Client: What surface of the target does the binder cover?

Consultant: A helical face and the loops beside it, on a DUF6933 domain-containing protein from Macrococcus. Every structure and outcome here is a computational prediction, not a measurement.

Client: The target sequence is: MIINPTVKAMPLFSAIPKVKDIEASKAYCNENPIYSWHANYYTVNRKKILFLVNDLTLLTIVIQDVNAESKKYLDHLIRDSIFKILMSCGIAPDKIERYMDNANEILIGKGHKRNITSIVTQNIMMAETFEYHDLLWAELMDFCNNMIFSTTNYVKPIDKTIEVFEEL

The starting design, a 63-residue minibinder, is: SRLFRIFFELHRALQREYFPDGSQLPPSTYNSPEFQAAFAELQAAWDALLKELERERRRRRRR

Backbone model:
């Protein structure tokens, strides 16, 4: 599995091995977009909030309070967060296990898809709005995963996730 | 705040009409003039909200 941070977000991933060949990593992500995520963060109350968006499904994951301690095991936090959101989508456990087995190694690539990076940025800006209106993180994730995009023929990220995982 | 409420009201209205119970309608529904007009209005409200948030972000420096 490849995580593709922005230049700004790259320092959060210092404990995770980088890909050896960026061009080969981009090719892999293009052939296997379900195993590719784009990432950025924003800061609220001195806490870094990490956003990941899946390249195929546009499914959004939020990891709260990435700090000097938690970044040492950020790969475990990412895997746990992916597992939890797939369970919450109602994906069959055997399909989740199959995805996680094929994604057992996390490597750090580089942000390379403008459309996905733009969605990450929009989700972060929406998080700033939710903070201003005292809305919960669960409400933010639900909103992000039910957004409608013309690029997916108006299929919501949560529904695309269910559809794709049925074929795994 | 007003832009936030407009956007979310439009988002909820579109969801209720075109995604009943969270389910997709037939794909031809989303090619209709009615849906395309509703989606364009939602996109315009989103763009207005993003512009306001960008102005606020420039006034609030995070360190």
């Amino acid at each position: 599995m490849i995580i593709n941070p922005t230049v700004k977000a790259m320092p959060l991933f210092s404990a995770i091995p980088k890909v050896k060949d960026i061009e080969a990593s981009k090719a892999y992500c293009n052939e296997n977009p379900i195993y590719s995520w784009h990432a950025n963060y924003y800061t609220v109350n001195r806490k870094k909030i990490l956003f990941l968006v899946n390249d195929l499904t546009l499914l959004t994951i939020v990891i709260q309070d990435v700090n000097a301690e938690s970044k040492k095991y950020l790969d475990h936090l990412i895997r746990d967060s992916i597992f939890k959101i797939l369970m919450s989508c109602g994906i069959a456990p055997d399909k989740i296990e199959r995805y996680m087995d094929n994604a057992n190694e996390i490597l750090i690539g580089k942000g390379h898809k403008r459309n996905i990076t733009s969605i990450v940025t929009q989700n972060i800006m929406m998080a700033e709005t939710f903070e201003y209106h005292d809305l919960l993180w669960a409400e933010l994730m639900d909103f992000c995963n039910n957004m409608i995009f013309s690029t997916t023929n108006y299929v919501k990220p949560i529904d695309k996730t269910i559809e794709v995982f049925e074929e795994l | 705040s007003r832009l936030f409420r407009i956007f979310f009201e439009l988002h909820r209205a579109l969801q209720r009409e075109y995604f009943p119970d969270g389910s997709q309608l037939p794909p031809s529904t989303y090619n209709s003039p009615e849906f395309q007009a509703a989606f364009a209005e939602l996109q315009a409200a989103w763009d207005a909200l993003l512009k306001e948030l960008e102005r606020e972000r420039r006034r609030r420096r995070r360190r």

First comes Q15H+F39A, in the binder's first and third helices. The start has no reliable placement, so the old residues have no known partners. Is the variant better, worse or the same?

Consultant: About the same, by prediction, so the start remains the current lead. His15 lies against the target's Asn146 and hydrogen-bonds to its backbone, while Ala39 meets the target's Tyr154. These contacts bring no evident gain.

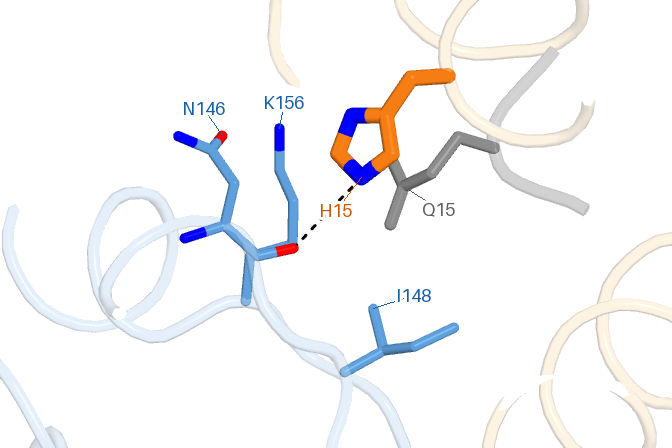
Q15H near target Asn146, Ile148 and Lys156, with the old side chain gray, the new one orange and target residues blue. Only one of the repeated predictions is pictured each time, with dashes for its possible hydrogen bonds; the text counts only contacts that most of the models share.

Client: How does F39M alone, on that same unplaced start, affect the favourability of binding?

Consultant: It goes down in the prediction. This variant cannot be placed reliably either, so contacts offer no explanation.

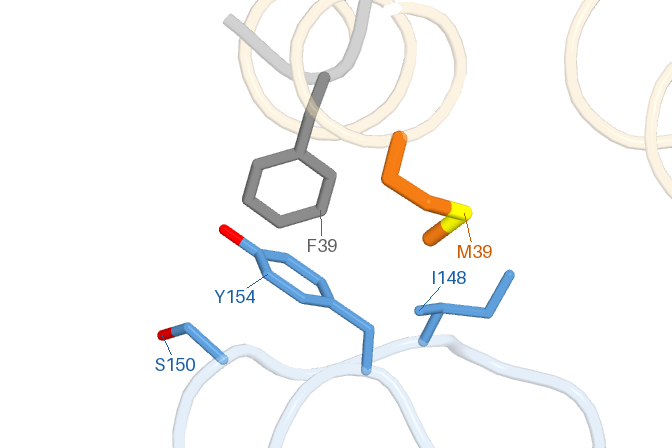
F39M with target Ile148, Ser150 and Tyr154.

Client: W46Y changes another third-helix residue with no known partners. Does it leave binding unchanged?

Consultant: No, predicted binding rises sharply, and this becomes the current lead. The binder now has a defined position, with Tyr46 against the target's Gln122, Met126 and Met147. A single ring probably fits among these flexible side chains better than tryptophan's bulkier double ring.

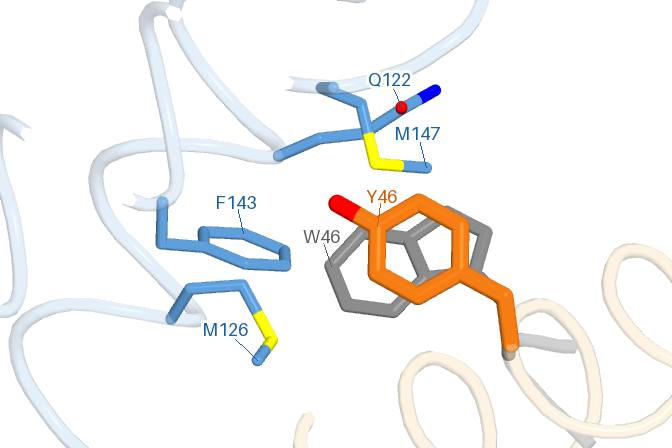
W46Y with target Gln122, Met126, Phe143 and Met147.

Client: Phe35, in the third helix, rests on the target's Tyr154. With F35I, does the binder hold on any differently?

Consultant: Yes, its predicted hold is far weaker, and it no longer settles in a dependable position. Branched isoleucine is also hydrophobic, but probably cannot replace a flat ring against the tyrosine.

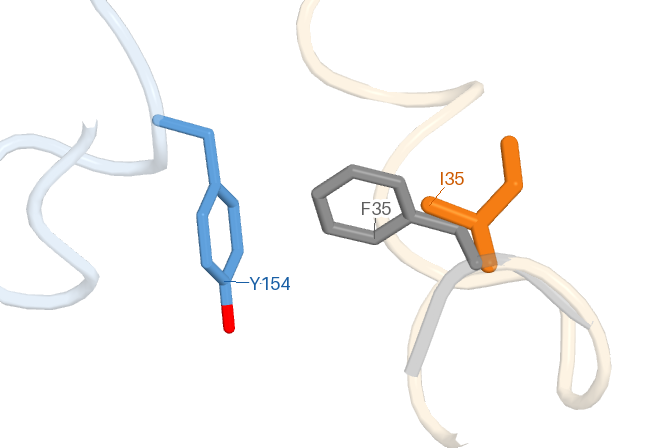
F35I, laid onto the earlier design's pose, with target Tyr154.

Client: In the first helix, Phe8 touches the target's Met126, Phe130 and Phe143; in the third, Leu42 has no lasting partner. Frankly, is F8M+L42F bad news?

Consultant: No, good news: predicted binding improves, and both mutations join the current lead. Met8 keeps only Phe130, while Phe42 reaches the target's Met147. The binder's Phe4 also picks up Met126 and Leu135, and its Leu14 picks up Ile148. The hydrophobic face may sit more snugly, though neither mutation can be credited alone.

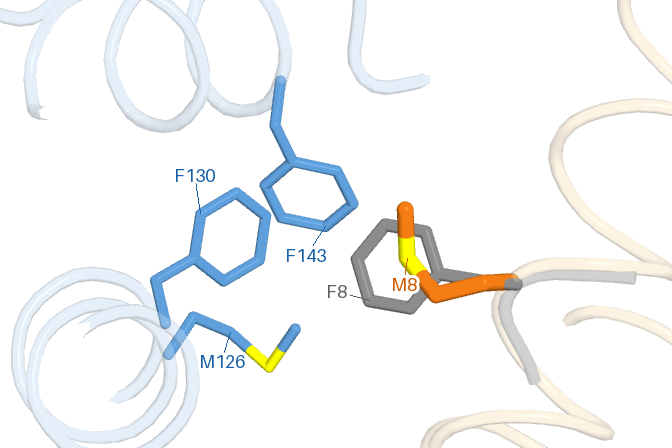
F8M with target Met126, Phe130 and Phe143.

Client: Tyr46 sits against the target's Gln122, Met126 and Met147. Sort Y46R: stronger binder, weaker binder or no change?

Consultant: Weaker, as modelled. Arg46 keeps Met147 and hydrogen-bonds to the backbone of the target's Ile148, but gives up the others. The binder's Phe4 also loses Met126 and Leu135, and its Leu53 loses Thr129. A charged, flexible chain seems a poor substitute for a ring among methionines.

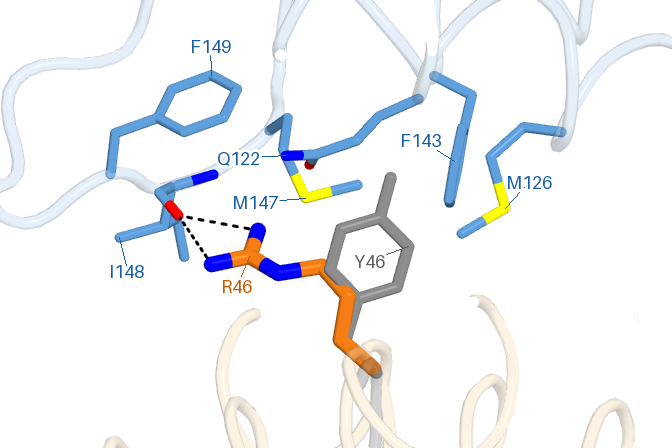
Y46R with target Gln122, Met126, Met147 and Ile148.

Client: F19L+Y46Q changes that tyrosine along with Phe19, a loop residue touching the target's Ile148 and Lys156. Better, worse or the same?

Consultant: Far worse, by prediction. Leu19 keeps those partners and adds a backbone hydrogen bond to Lys156. Gln46 hydrogen-bonds to Gln122 but leaves the methionines, and the binder's Gln24, Phe39 and Leu53 all lose contacts. I suspect the missing ring at 46, although the mutations are not separated.

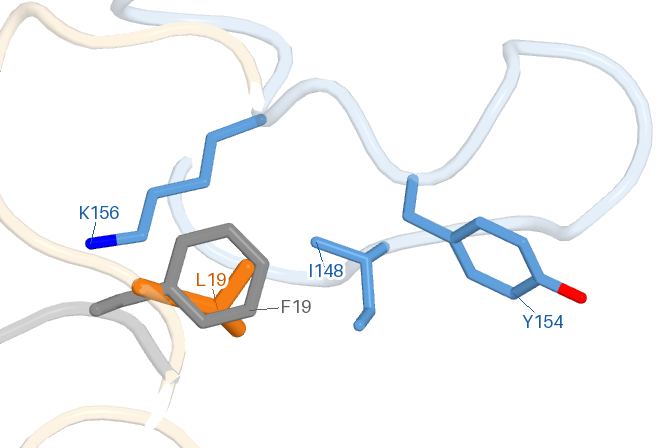
F19L with target Ile148, Tyr154 and Lys156.

Client: The binder's Gln24, in a loop, hydrogen-bonds to the backbone of the target's Tyr154. What does Q24I do to the favourability of binding?

Consultant: It is essentially unaffected in the prediction, so Gln24 stays. Ile24 has no persistent partner, which suggests the bond is worth little, perhaps because water can replace it.

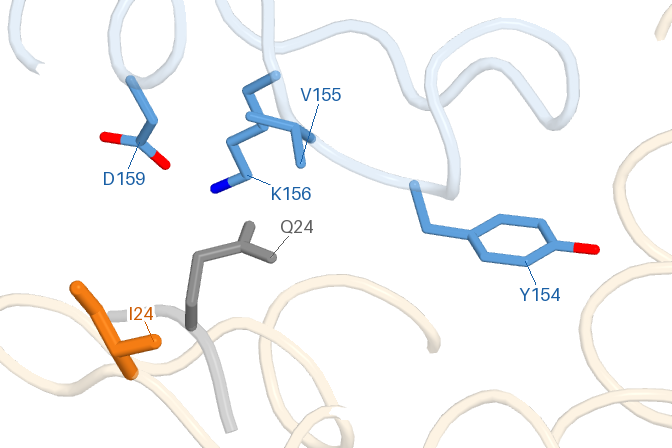
Q24I with target Tyr154, Val155, Lys156 and Asp159.

Client: F19Y+Q24I gives up that bond and also changes the ring beside the target's Ile148 and Lys156. Is binding unchanged?

Consultant: Yes, computed binding is about the same, and neither mutation is kept. Tyr19 retains those partners and hydrogen-bonds to Tyr154's backbone, while Ile24 now meets the target's Val155 and Glu163. The binder's Phe7 gains Met147, and its Tyr46 bonds to Gln122. More contacts do not guarantee a better design.

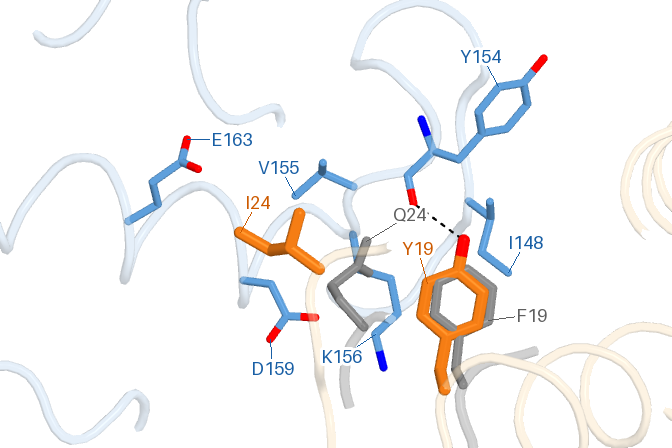
F19Y+Q24I with target Ile148, Tyr154, Val155, Lys156 and Glu163.

Client: Tyr46 lies among the target's Gln122, Met126 and Met147, and Leu53, further along its helix, covers Met125 and Thr129. Does Y46F+L53H change the hold?

Consultant: Yes, it is predicted to loosen. Phe46 keeps the same partners, while His53 touches Met125 and Glu128 and hydrogen-bonds to Glu128 and Thr129. The binder's Gln24 and Arg60 gain contacts, but its Phe4 and Phe7 lose Met126, and Phe39 loses Ser150. Either the missing hydroxyl or the more polar residue at 53 could be unsettling the fit.

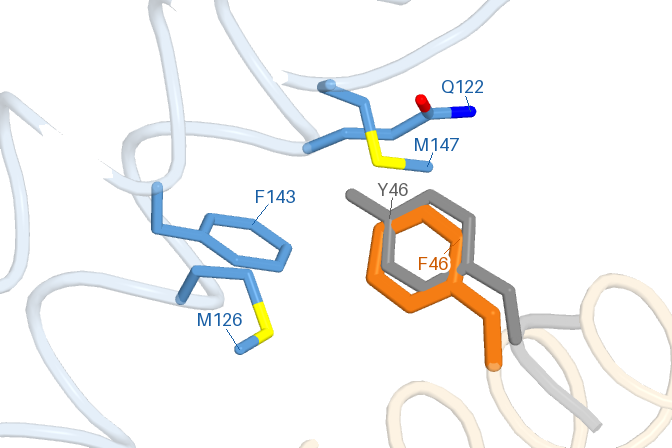
Y46F with target Gln122, Met126, Phe143 and Met147.

Client: The binder's Phe39 contacts the target's Ile148, Ser150 and Tyr154, and Tyr46 has its usual neighbours. Is F39N+Y46Q bad news?

Consultant: Yes, predicted binding suffers badly, and the binder cannot be placed with confidence. Trading both rings for polar amides probably removes too much of the greasy surface that anchors the third helix.

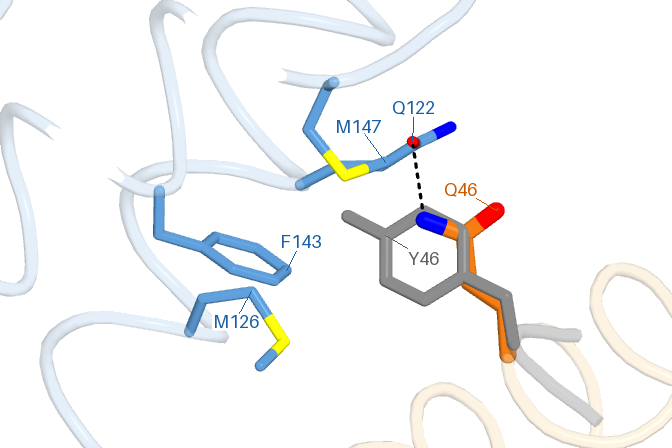
Y46Q with target Gln122, Met126, Phe143 and Met147.

Client: His11, in the first helix, leans on the target's Phe143, and Phe19 on Ile148 and Lys156. Is H11N+F19Y stronger, weaker or no change?

Consultant: A stronger binder in the prediction, and the new current lead. Asn11 only grazes Phe143. Tyr19 keeps its partners and bonds to Tyr154's backbone, and the binder's Gln15 gains Ile148. The smaller residue at 11 may let the helix settle closer. F19Y brought no gain alongside Q24I, so its hydroxyl cannot simply take the credit.

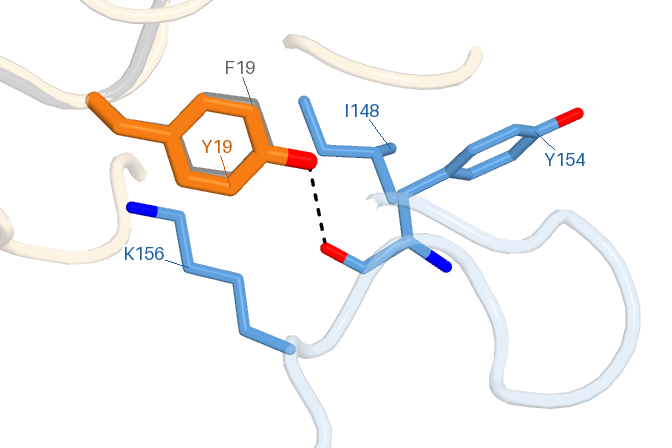
F19Y with target Ile148, Tyr154 and Lys156.

Client: Phe39 meets the target's Ile148, Ser150 and Tyr154, and Phe42 meets Met147. Is F39Y+F42I better, worse or the same?

Consultant: Worse, as computed. Tyr39 still touches Ile148 and Tyr154 and hydrogen-bonds to the backbone of Ile148 and Ser150, but Ile42 falls short of the target. The binder's Gln24 and Tyr30 gain contacts, while its Phe7 loses Met126 and Leu14 loses Ile148. The new polar bonds apparently fail to repay the lost hydrophobic contact.

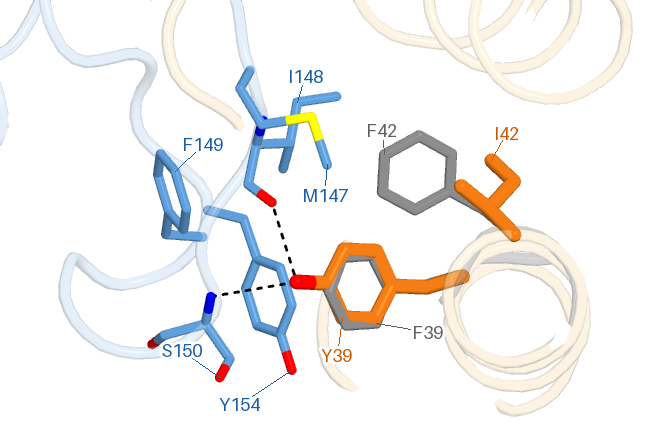
F39Y+F42I with target Met147, Ile148, Ser150 and Tyr154.

Client: Phe4 nestles among the target's Met126, Thr129, Phe130, His133 and Leu135. Gln15 touches Ile148 and hydrogen-bonds to Lys156 and the Asn146 backbone. How does F4L+Q15E affect favourability?

Consultant: It is predicted to fall. Leu4 reaches only Thr129, and Glu15 forms a salt bridge with Lys156 but drops its other partners. Leucine probably underfills the site, and an exposed charge pair may offer little compensation.

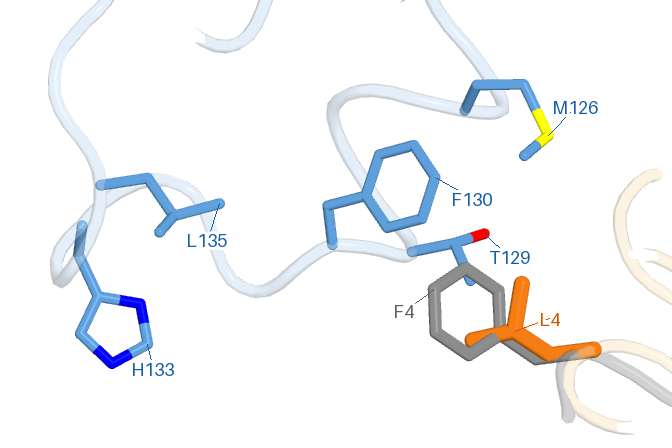
F4L with target Met126, Thr129, Phe130, His133 and Leu135.

Client: Phe35 rests on the target's Tyr154, and Leu50, also in the third helix, on Gln122 and Met125. Does F35L+L50Y leave binding unchanged?

Consultant: No, modelled binding drops steeply, and no trustworthy placement remains. This echoes F35I, so losing that ring may be enough, though Tyr50 could also crowd the target's helix.

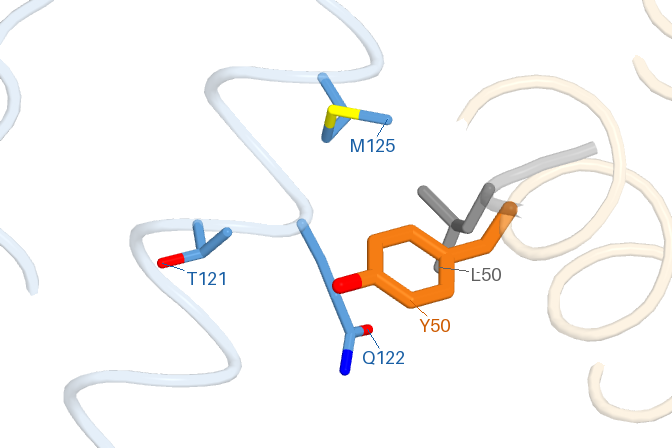
L50Y with target Thr121, Gln122 and Met125.

Client: F35R+R60M changes the same partner of Tyr154, plus Arg60, which has no regular target contact near the binder's end. Any difference in hold?

Consultant: Yes, the predicted hold is much weaker. Neither new residue stays in touch with the target. The binder's Tyr19 swaps its Tyr154 bond for one to Asp159, Tyr30 loses Tyr154, and Phe4 loses Leu135, while Tyr18 gains Ile148 and Tyr154. Phe35 may help organise this whole corner.

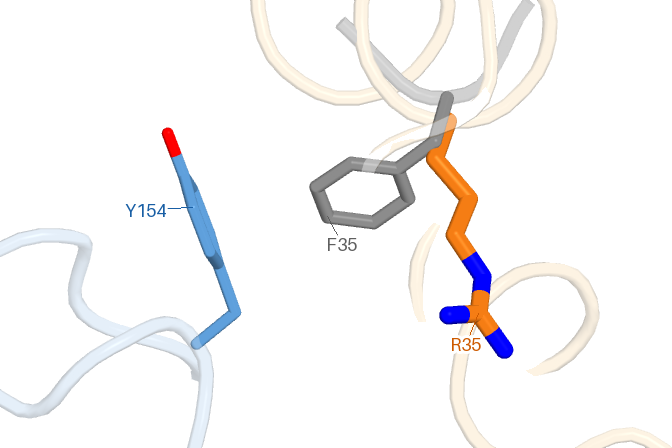
F35R with target Tyr154.

Client: Ser1, at the binder's tip, just brushes the target's His133. Is S1Y bad news?

Consultant: Yes, predicted binding suffers greatly. Tyr1 lies against His133, which looks harmless, so the contacts do not explain the drop.

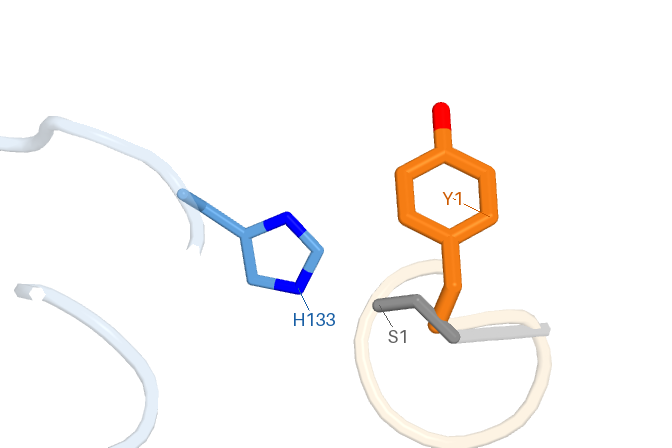
S1Y with target His133.

Client: Gln15 engages the target's Asn146, Ile148 and Lys156, while Arg60 has no steady partner. Is Q15N+R60H stronger, weaker or no change?

Consultant: No real change is predicted, so the current lead stands. The shorter Asn15 keeps only the hydrogen bond to Lys156, and His60 stays clear of the target. Glutamine's other contacts seem dispensable.

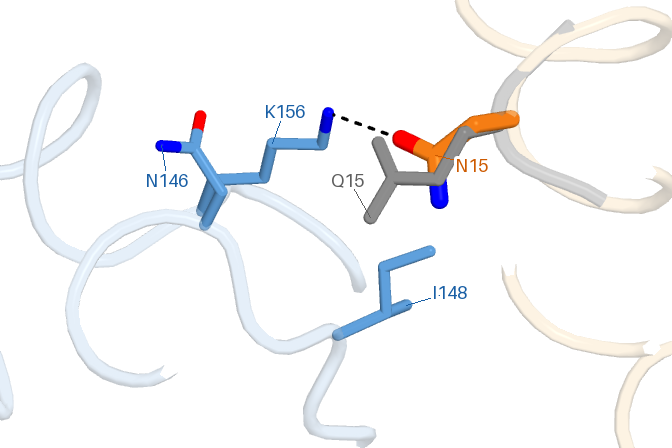
Q15N with target Asn146, Ile148 and Lys156.

Client: Which design is best overall?

Consultant: The one carrying F8M+H11N+F19Y+L42F+W46Y. It is predicted to bind far better than the start, with a confidently modelled interface.

Its sequence is: SRLFRIFMELNRALQREYYPDGSQLPPSTYNSPEFQAAFAEFQAAYDALLKELERERRRRRRR

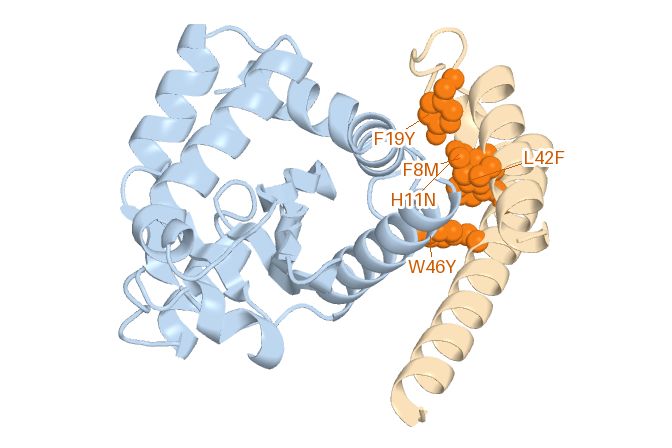
The final complex, with the target pale blue, the binder pale orange and side chains that differ from the start as orange spheres.

Client: So what does this target want from a binder?

Consultant: The predictions favor a broad hydrophobic face rich in aromatic rings. The clearest cases are the binder's Tyr46, among the target's Gln122, Met126 and Met147, and its Phe35, against Tyr154. Evidence from paired mutations also favors phenylalanine at 4 by Met126 and Phe130, at 39 by Ile148 and Tyr154, and at 42 by Met147, with leucines at 50 and 53 over Met125. The binder's Met8, Asn11 and Tyr19 belong to improved designs, though their separate contributions are unknown, and positions 15, 24 and 60 look more tolerant.

The predictions argue against tryptophan or arginine at 46, losing the ring at 35, and tyrosine at position 1. They also discourage giving up hydrophobic contact in exchange for a hydrogen bond or salt bridge.